User: How can a small helical binder cover a greasy, aromatic patch edged with acidic side chains? The target is an Lsr2 family protein from an unclassified Rhodococcus.

Target: MARKVTQLVEIIDDLDSKPIDEGMEQTIEFSWEGKDYAIDLRPTNAEKLDKLIKPYVEAATEIGRVSKRRSKSSAGTGTRAPSGSGRSSEELEAIRTWLRANGHTVGNKGRIKASLVEEFDAAHKS

Starting binder: SMMRRMGVKKLARVLARAMMNGEDLPPEKVLREAAKFGLYTPYDILDAITGMLIVILEDKRRNQ

The two are predicted to dock like this:
């Protein structure tokens, strides 16, 4: 006589400690101080977390955008060529290295396109 | 600075308790709580939210 054993695994929402409907969990992975974490959330709690975070991400992005806009609007009167315009050669090399790691083609020397520097700056907010 | 780091941890604990109790956390409330700990920038608050998640996960593990 055969005996069937079915094992059911419930995923628990980490905010409310209640089971998540099968297949509906959203797992958010993050790292802090060199340690990895994962939190499982039902869709409504995942949205709640997203809404909590969103205003501050937008505010941080706007701070970087305003700084860029000031530079862009004044470029024609201040400095035509931005080479040497406040960034060391060491800093520029770090930017080039990051850009190459992210799939961009950049030269070994010379000016980096402002749009690529903006992408670097947007990704490095701390 | 050590004072910033302590403020971030204190805010993270406040936010974690509110989230686990199902309380609403609109920006005006979050900013008001943050100011009590000397935190004002969006970067400060994002750090505290990350800490909030860690506090929640550690609380769940402790209460198993």

Model: The binder's third helix lays nonpolar side chains across target Phe30, Trp32, Leu52 and Tyr56, while its Lys60 pairs with target Asp14. All structures and effects here are computed predictions, not measurements. Each design is compared with its parent, the best so far.

User: Where does p.Leu25Arg + p.Leu46Gly land relative to the starting binder?

Model: Far below it, as predicted. In the parent, Leu25 touches target Leu52, and Leu46 covers target Tyr56 and Val57. The variant cannot be placed reliably, so lost nonpolar contact is only a plausible cause.

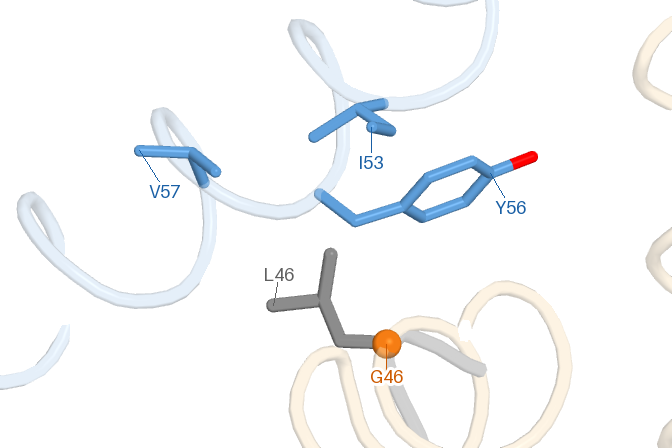
Mutation p.Leu46Gly near target Ile53, Tyr56 and Val57, with old side chains gray, new ones orange and target residues blue. The close-ups each come from a single predicted structure, whose polar contacts are dashed; the discussion ignores those that don't recur across predictions.

User: Suppose p.Leu46Gly + p.Asp47Ser were present. Would the binder be poorer?

Model: Yes, much poorer in the prediction. Gly46 and Ser47 only graze target Tyr56 and Trp32, respectively, where their predecessors rest firmly. Glycine may also destabilize the helix.

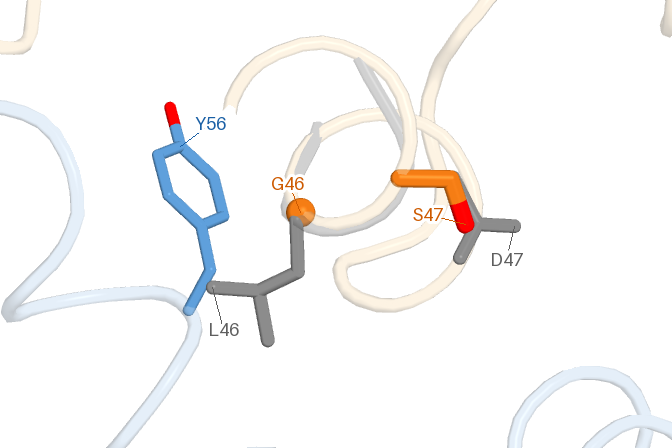
Mutations p.Leu46Gly + p.Asp47Ser with target Tyr56.

User: What does p.Ile56Arg + p.Leu57Asp do to affinity?

Model: It sharply lowers predicted affinity. The parent's Ile56 meets target Leu15, and its Leu57 nestles among target Asp14, Phe30, Tyr37 and Ile39. No dependable arrangement emerges afterward; charges probably suit this largely oily patch badly.

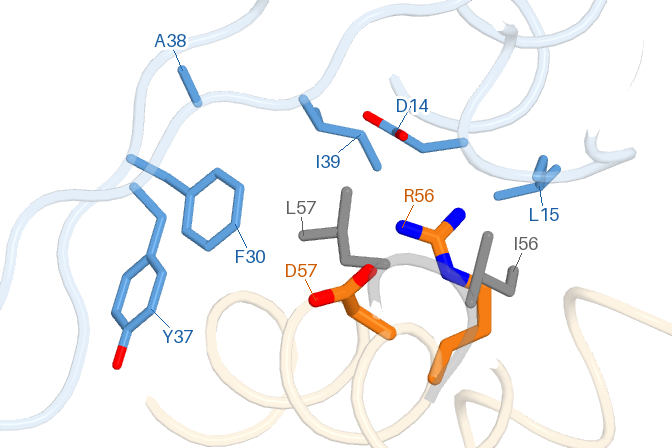
Mutations p.Ile56Arg + p.Leu57Asp with target Asp14, Leu15, Phe30, Tyr37 and Ile39.

User: Tighter or looser binding after p.Tyr43Phe + p.Leu53Phe?

Model: Looser, as modelled. Phe43 keeps target Ala60 and adds Ile63, while Phe53 adds target Leu15 and Ile39 to Phe30 and Leu49. However, binder Leu57 loses target Phe30, so the larger ring may crowd its neighbor.

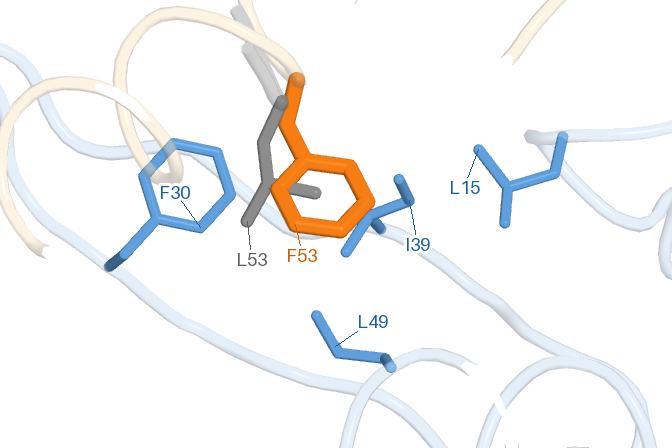
Mutation p.Leu53Phe among target Leu15, Phe30, Ile39 and Leu49.

User: Where does p.Leu31Gln + p.Lys60Arg land against the parent?

Model: Above it in the prediction, and both mutations carry forward. Gln31 settles against target Tyr56, which leucine only brushes. Arg60 trades lysine's salt bridge for hydrogen bonds to target Ser17 and the Asp14 backbone. Arginine's branched donor group plausibly suits this loop, though either mutation could contribute.

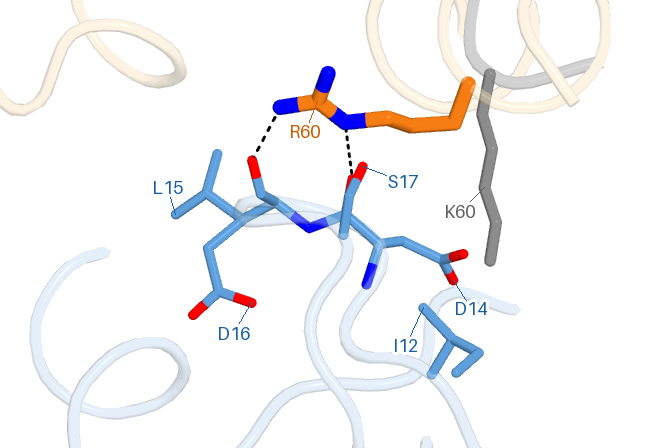
Mutation p.Lys60Arg beside target Asp14, Leu15 and Ser17.

User: Suppose p.Pro27Met + p.Pro42Arg were present. Would binding suffer?

Model: Yes, it is predicted to weaken. Met27 keeps target Pro55 and adds Tyr56, but Arg42 holds only target Tyr56, giving up Ala59, Ala60 and Ile63 as the binder shifts. Compact proline seems to fit that helix face better.

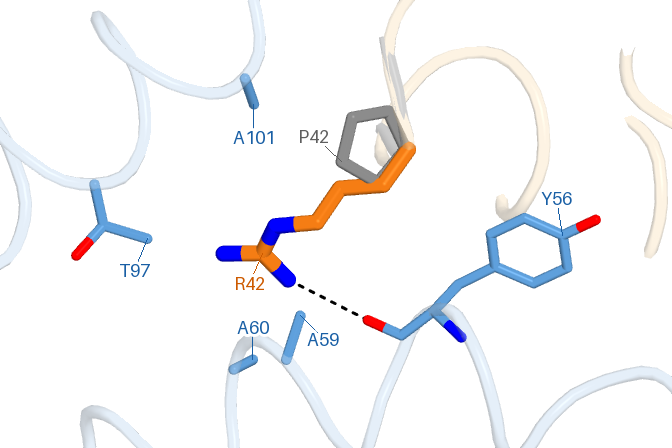
Mutation p.Pro42Arg with target Tyr56, Ala59 and Ala60.

User: What does p.Met19His + p.Leu53Ser do to affinity?

Model: Computed affinity falls steeply. The parent's Met19 touches target Leu15, and its Leu53 meets target Phe30 and Leu49. The variant has no trustworthy placement, but polar replacements presumably cover these greasy residues poorly.

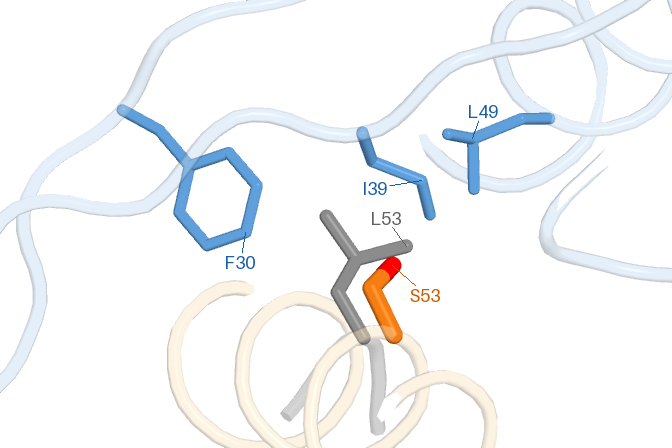
Mutation p.Leu53Ser with target Phe30, Ile39 and Leu49.

User: Tighter or looser after p.Met2Phe + p.Met19Phe?

Model: Looser, by prediction. Binder position 2 makes no lasting contact either way. Phe19 keeps target Leu15 and adds Lys48, but binder Leu57 slips off target Phe30 and Tyr37, which may outweigh the gain.

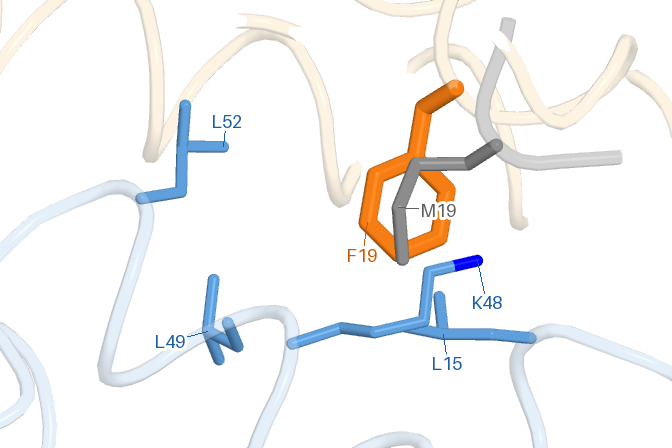
Mutation p.Met19Phe near target Leu15, Lys48, Leu49 and Leu52.

User: Where does p.Met52Tyr + p.Ile54Val land?

Model: Far below the parent, as computed. Tyr52 still meets target Leu52, and Val54 still meets target Phe30, Trp32 and Tyr37, so the local contacts explain little. Elsewhere, binder Met19 loses target Leu15, and binder Asp47 loses target Trp32.

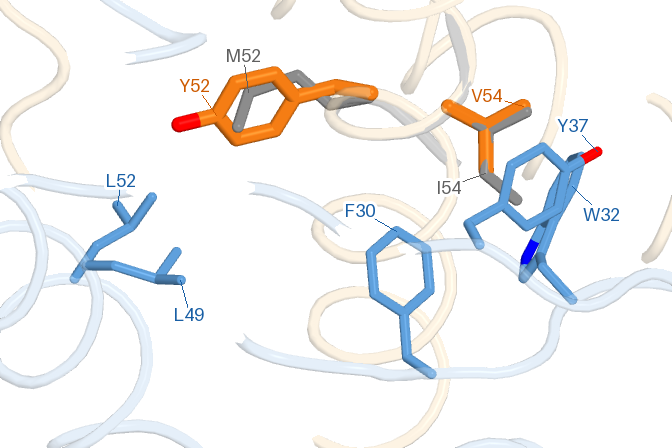
Mutations p.Met52Tyr + p.Ile54Val with target Phe30, Trp32, Tyr37 and Leu52.

User: Suppose p.Met20Ile + p.Val30Trp were present. Would the binder be poorer?

Model: Yes, it is expected to be far poorer. Position 20 loses its faint touch on target Leu15. Trp30 only skims target Tyr56, where valine sits snugly, and binder Ile49 loses that ring too. Tryptophan may be too bulky here.

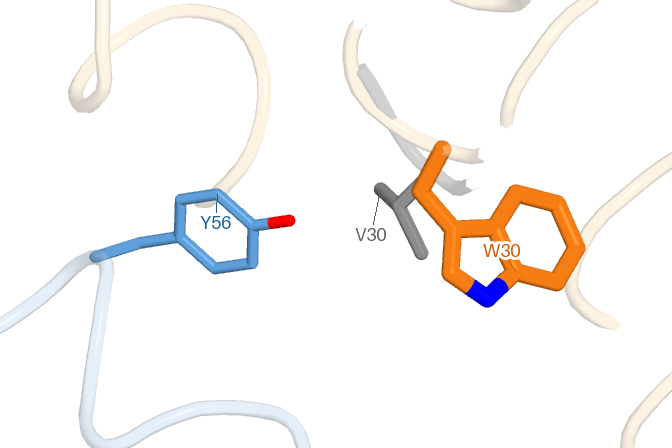
Mutation p.Val30Trp beside target Tyr56.

User: What does p.Met20Leu + p.Asp59Glu do to affinity?

Model: Nothing meaningful; predicted affinity holds and the parent stays. Leu20 grazes target Leu15 as methionine does, and neither acid at binder position 59 steadily engages the target.

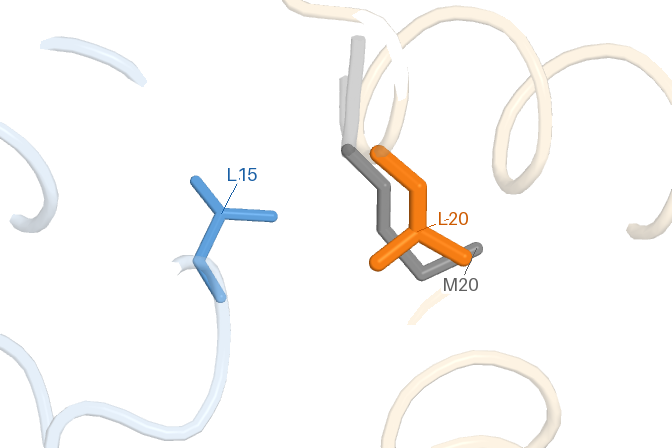
Mutation p.Met20Leu beside target Leu15.

User: Tighter or looser after p.Pro42Phe + p.Leu46Gln?

Model: Modelled binding is looser. Gln46 keeps target Tyr56 and Val57 and hydrogen bonds to the Tyr56 backbone. But the binder shifts, and Phe42 loses target Ala59, Ala60 and Ile63, as arginine does, again suggesting limited room.

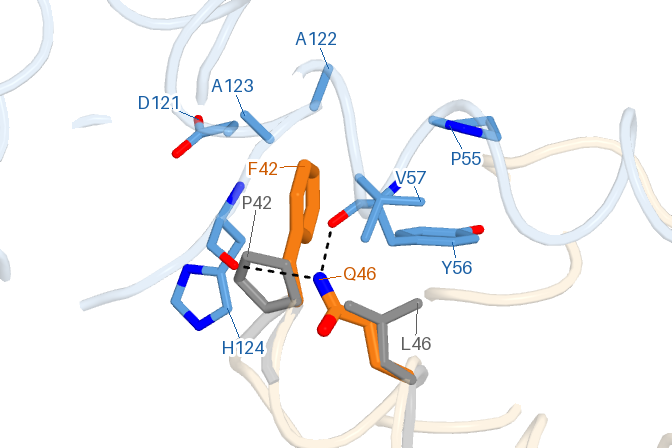
Mutations p.Pro42Phe + p.Leu46Gln with target Pro55, Tyr56 and Val57.

User: Where does p.Met19Ser + p.Ile56Lys land?

Model: Far below the parent in the prediction. Ser19 no longer reaches target Leu15; Lys56 still does, but brings charge to an oily spot. Binder Leu57 also loses target Phe30 and Tyr37, so poorer nonpolar coverage is a likely cause.

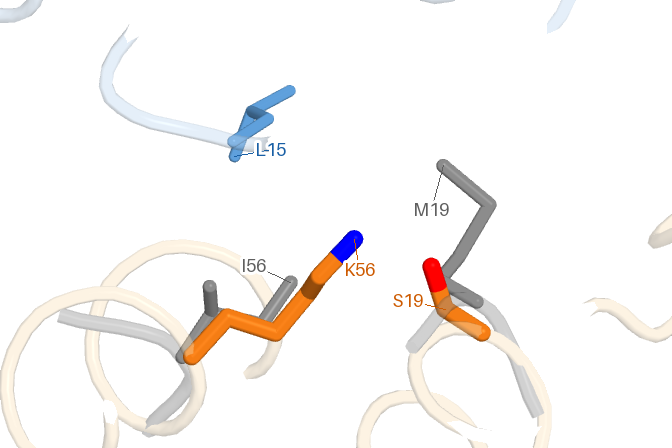
Mutations p.Met19Ser + p.Ile56Lys with target Leu15.

User: Suppose p.Met20Phe + p.Leu57Phe were present. Would binding suffer?

Model: Yes, predicted binding is much weaker. Phe20 loses the light contact with target Leu15. Phe57 keeps target Asp14, Tyr37 and Ile39 but loses Phe30, and the binder moves, perhaps because a flat ring cannot fit where leucine does.

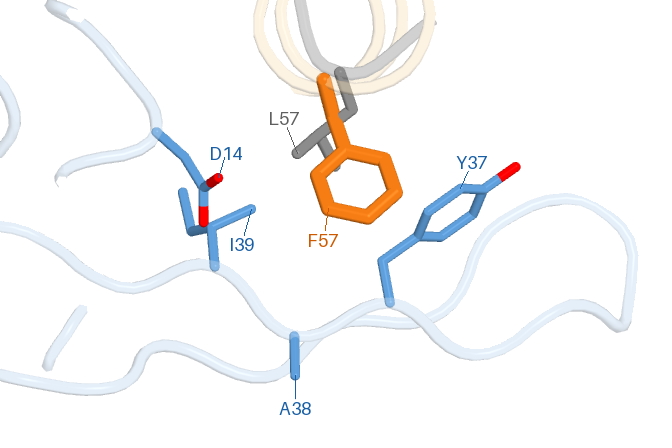
Mutation p.Leu57Phe with target Asp14, Tyr37 and Ile39.

User: What does p.Thr50Trp + p.Arg61Leu do to affinity?

Model: Computed affinity holds steady, and neither mutation is kept. Trp50 lies against target Phe30 and Trp32 like threonine, while binder position 61 stays uninvolved. New salt bridges from binder Arg5 and Lys9 to target Glu33 may offset packing lost elsewhere.

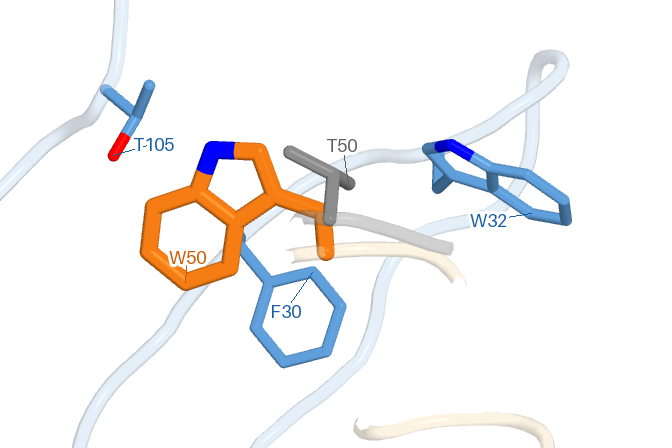
Mutation p.Thr50Trp with target Phe30 and Trp32.

User: Tighter or looser after p.Pro27Phe + p.Gln31Leu?

Model: Neither, as modelled, so the parent stays. Phe27 adds target Tyr56 to Pro55, while the restored Leu31 only brushes Tyr56. Either Gln31 matters little or the new ring compensates.

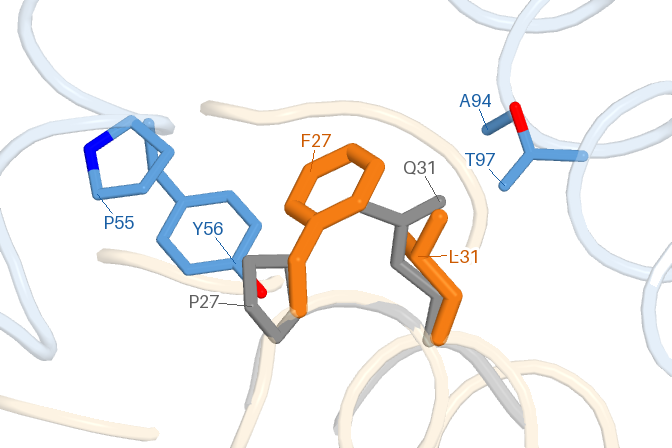
Mutations p.Pro27Phe + p.Gln31Leu with target Pro55 and Tyr56.

User: Where does p.Leu53Ile + p.Arg60His land?

Model: Below the parent, by prediction. Binder Ile53 adds target Ile39 to Phe30 and Leu49. His60 preserves the loop hydrogen bonds but stops leaning on target Asp14, and binder Leu57 loses target Phe30 and Tyr37. That lost packing may be responsible.

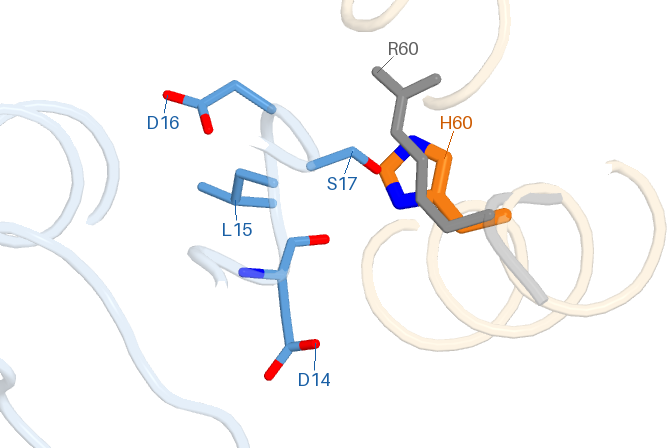
Mutation p.Arg60His beside target Asp14, Leu15 and Ser17.

User: Suppose p.Gly7Ala + p.Gln31Asp were present. Would the binder be poorer?

Model: Yes, poorer as computed. Binder position 7 has no stable contact either way. Asp31 swaps packing against target Tyr56 for a hydrogen bond, apparently too little recompense as binder Ile49 leaves that ring and binder Arg60 leaves target Ser17.

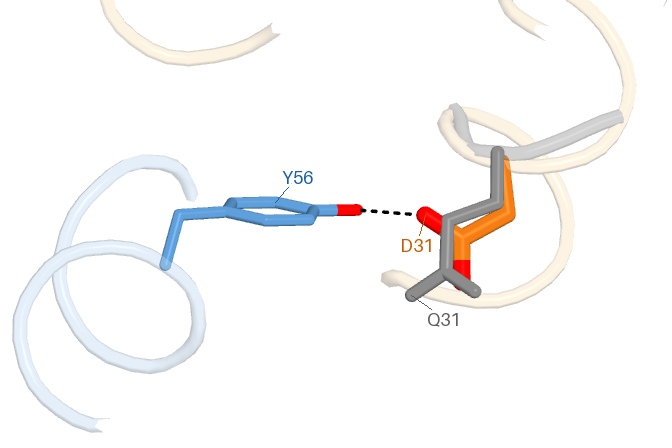
Mutation p.Gln31Asp beside target Tyr56.

User: What does p.Met20Val + p.Gly51Val do to affinity?

Model: It raises predicted affinity, and both mutations are kept. Val20 only grazes target Leu15, as before, while Val51 reaches target Trp32, which glycine does not. Covering that ring is a plausible benefit, although neither mutation appears alone.

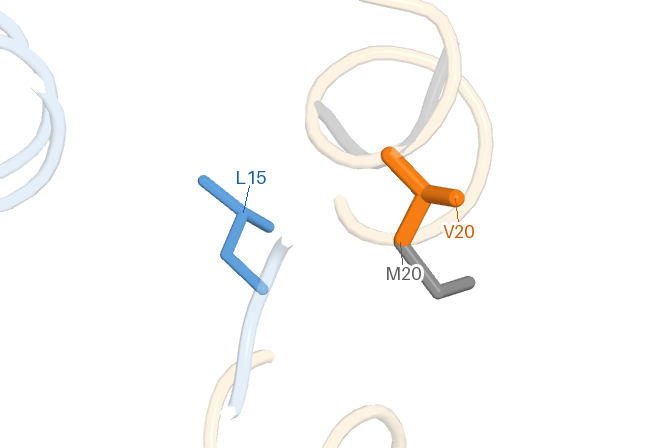
Mutation p.Met20Val beside target Leu15.

User: Which design is best overall?

Model: The one carrying p.Met20Val + p.Leu31Gln + p.Gly51Val + p.Lys60Arg. It is predicted to be far better than the start, with a confidently modelled interface.

Final binder: SMMRRMGVKKLARVLARAMVNGEDLPPEKVQREAAKFGLYTPYDILDAITVMLIVILEDRRRNQ

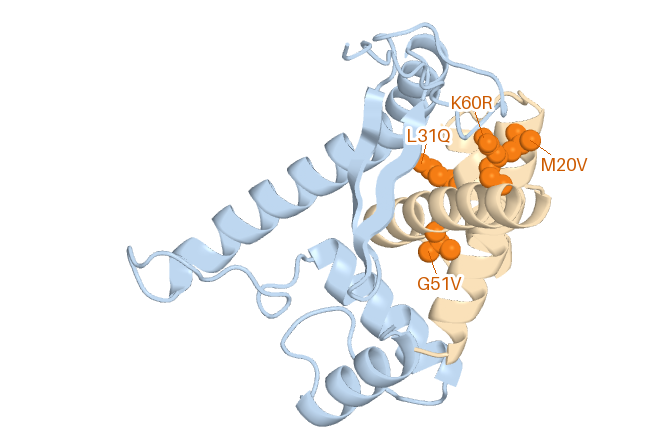
The final complex, target pale blue and binder pale orange, with side chains that differ from the start as orange spheres.

User: What does this target want from a binder?

Model: The predictions favor a closely fitted, mostly aliphatic helix face. Binder Pro42, Leu46 and Ile49, helped by Val30, surround target Tyr56. Binder Leu53, Ile54 and Leu57 cover the strands around target Phe30, binder Val51 meets target Trp32, and binder Met19 and Ile56 shield target Leu15. At the polar edge, the favored design offers hydrogen bond donors from Arg60 to target Ser17 and the Asp13 and Asp14 backbones, plus a salt bridge to Asp14.

They disfavor glycine, polar or charged replacements in that nonpolar core, and bulkier side chains at binder positions 30, 42, 53 and 57, whereas positions 27 and 50 appear to tolerate rings. Because the mutations come in pairs, each preference at a single position remains an inference.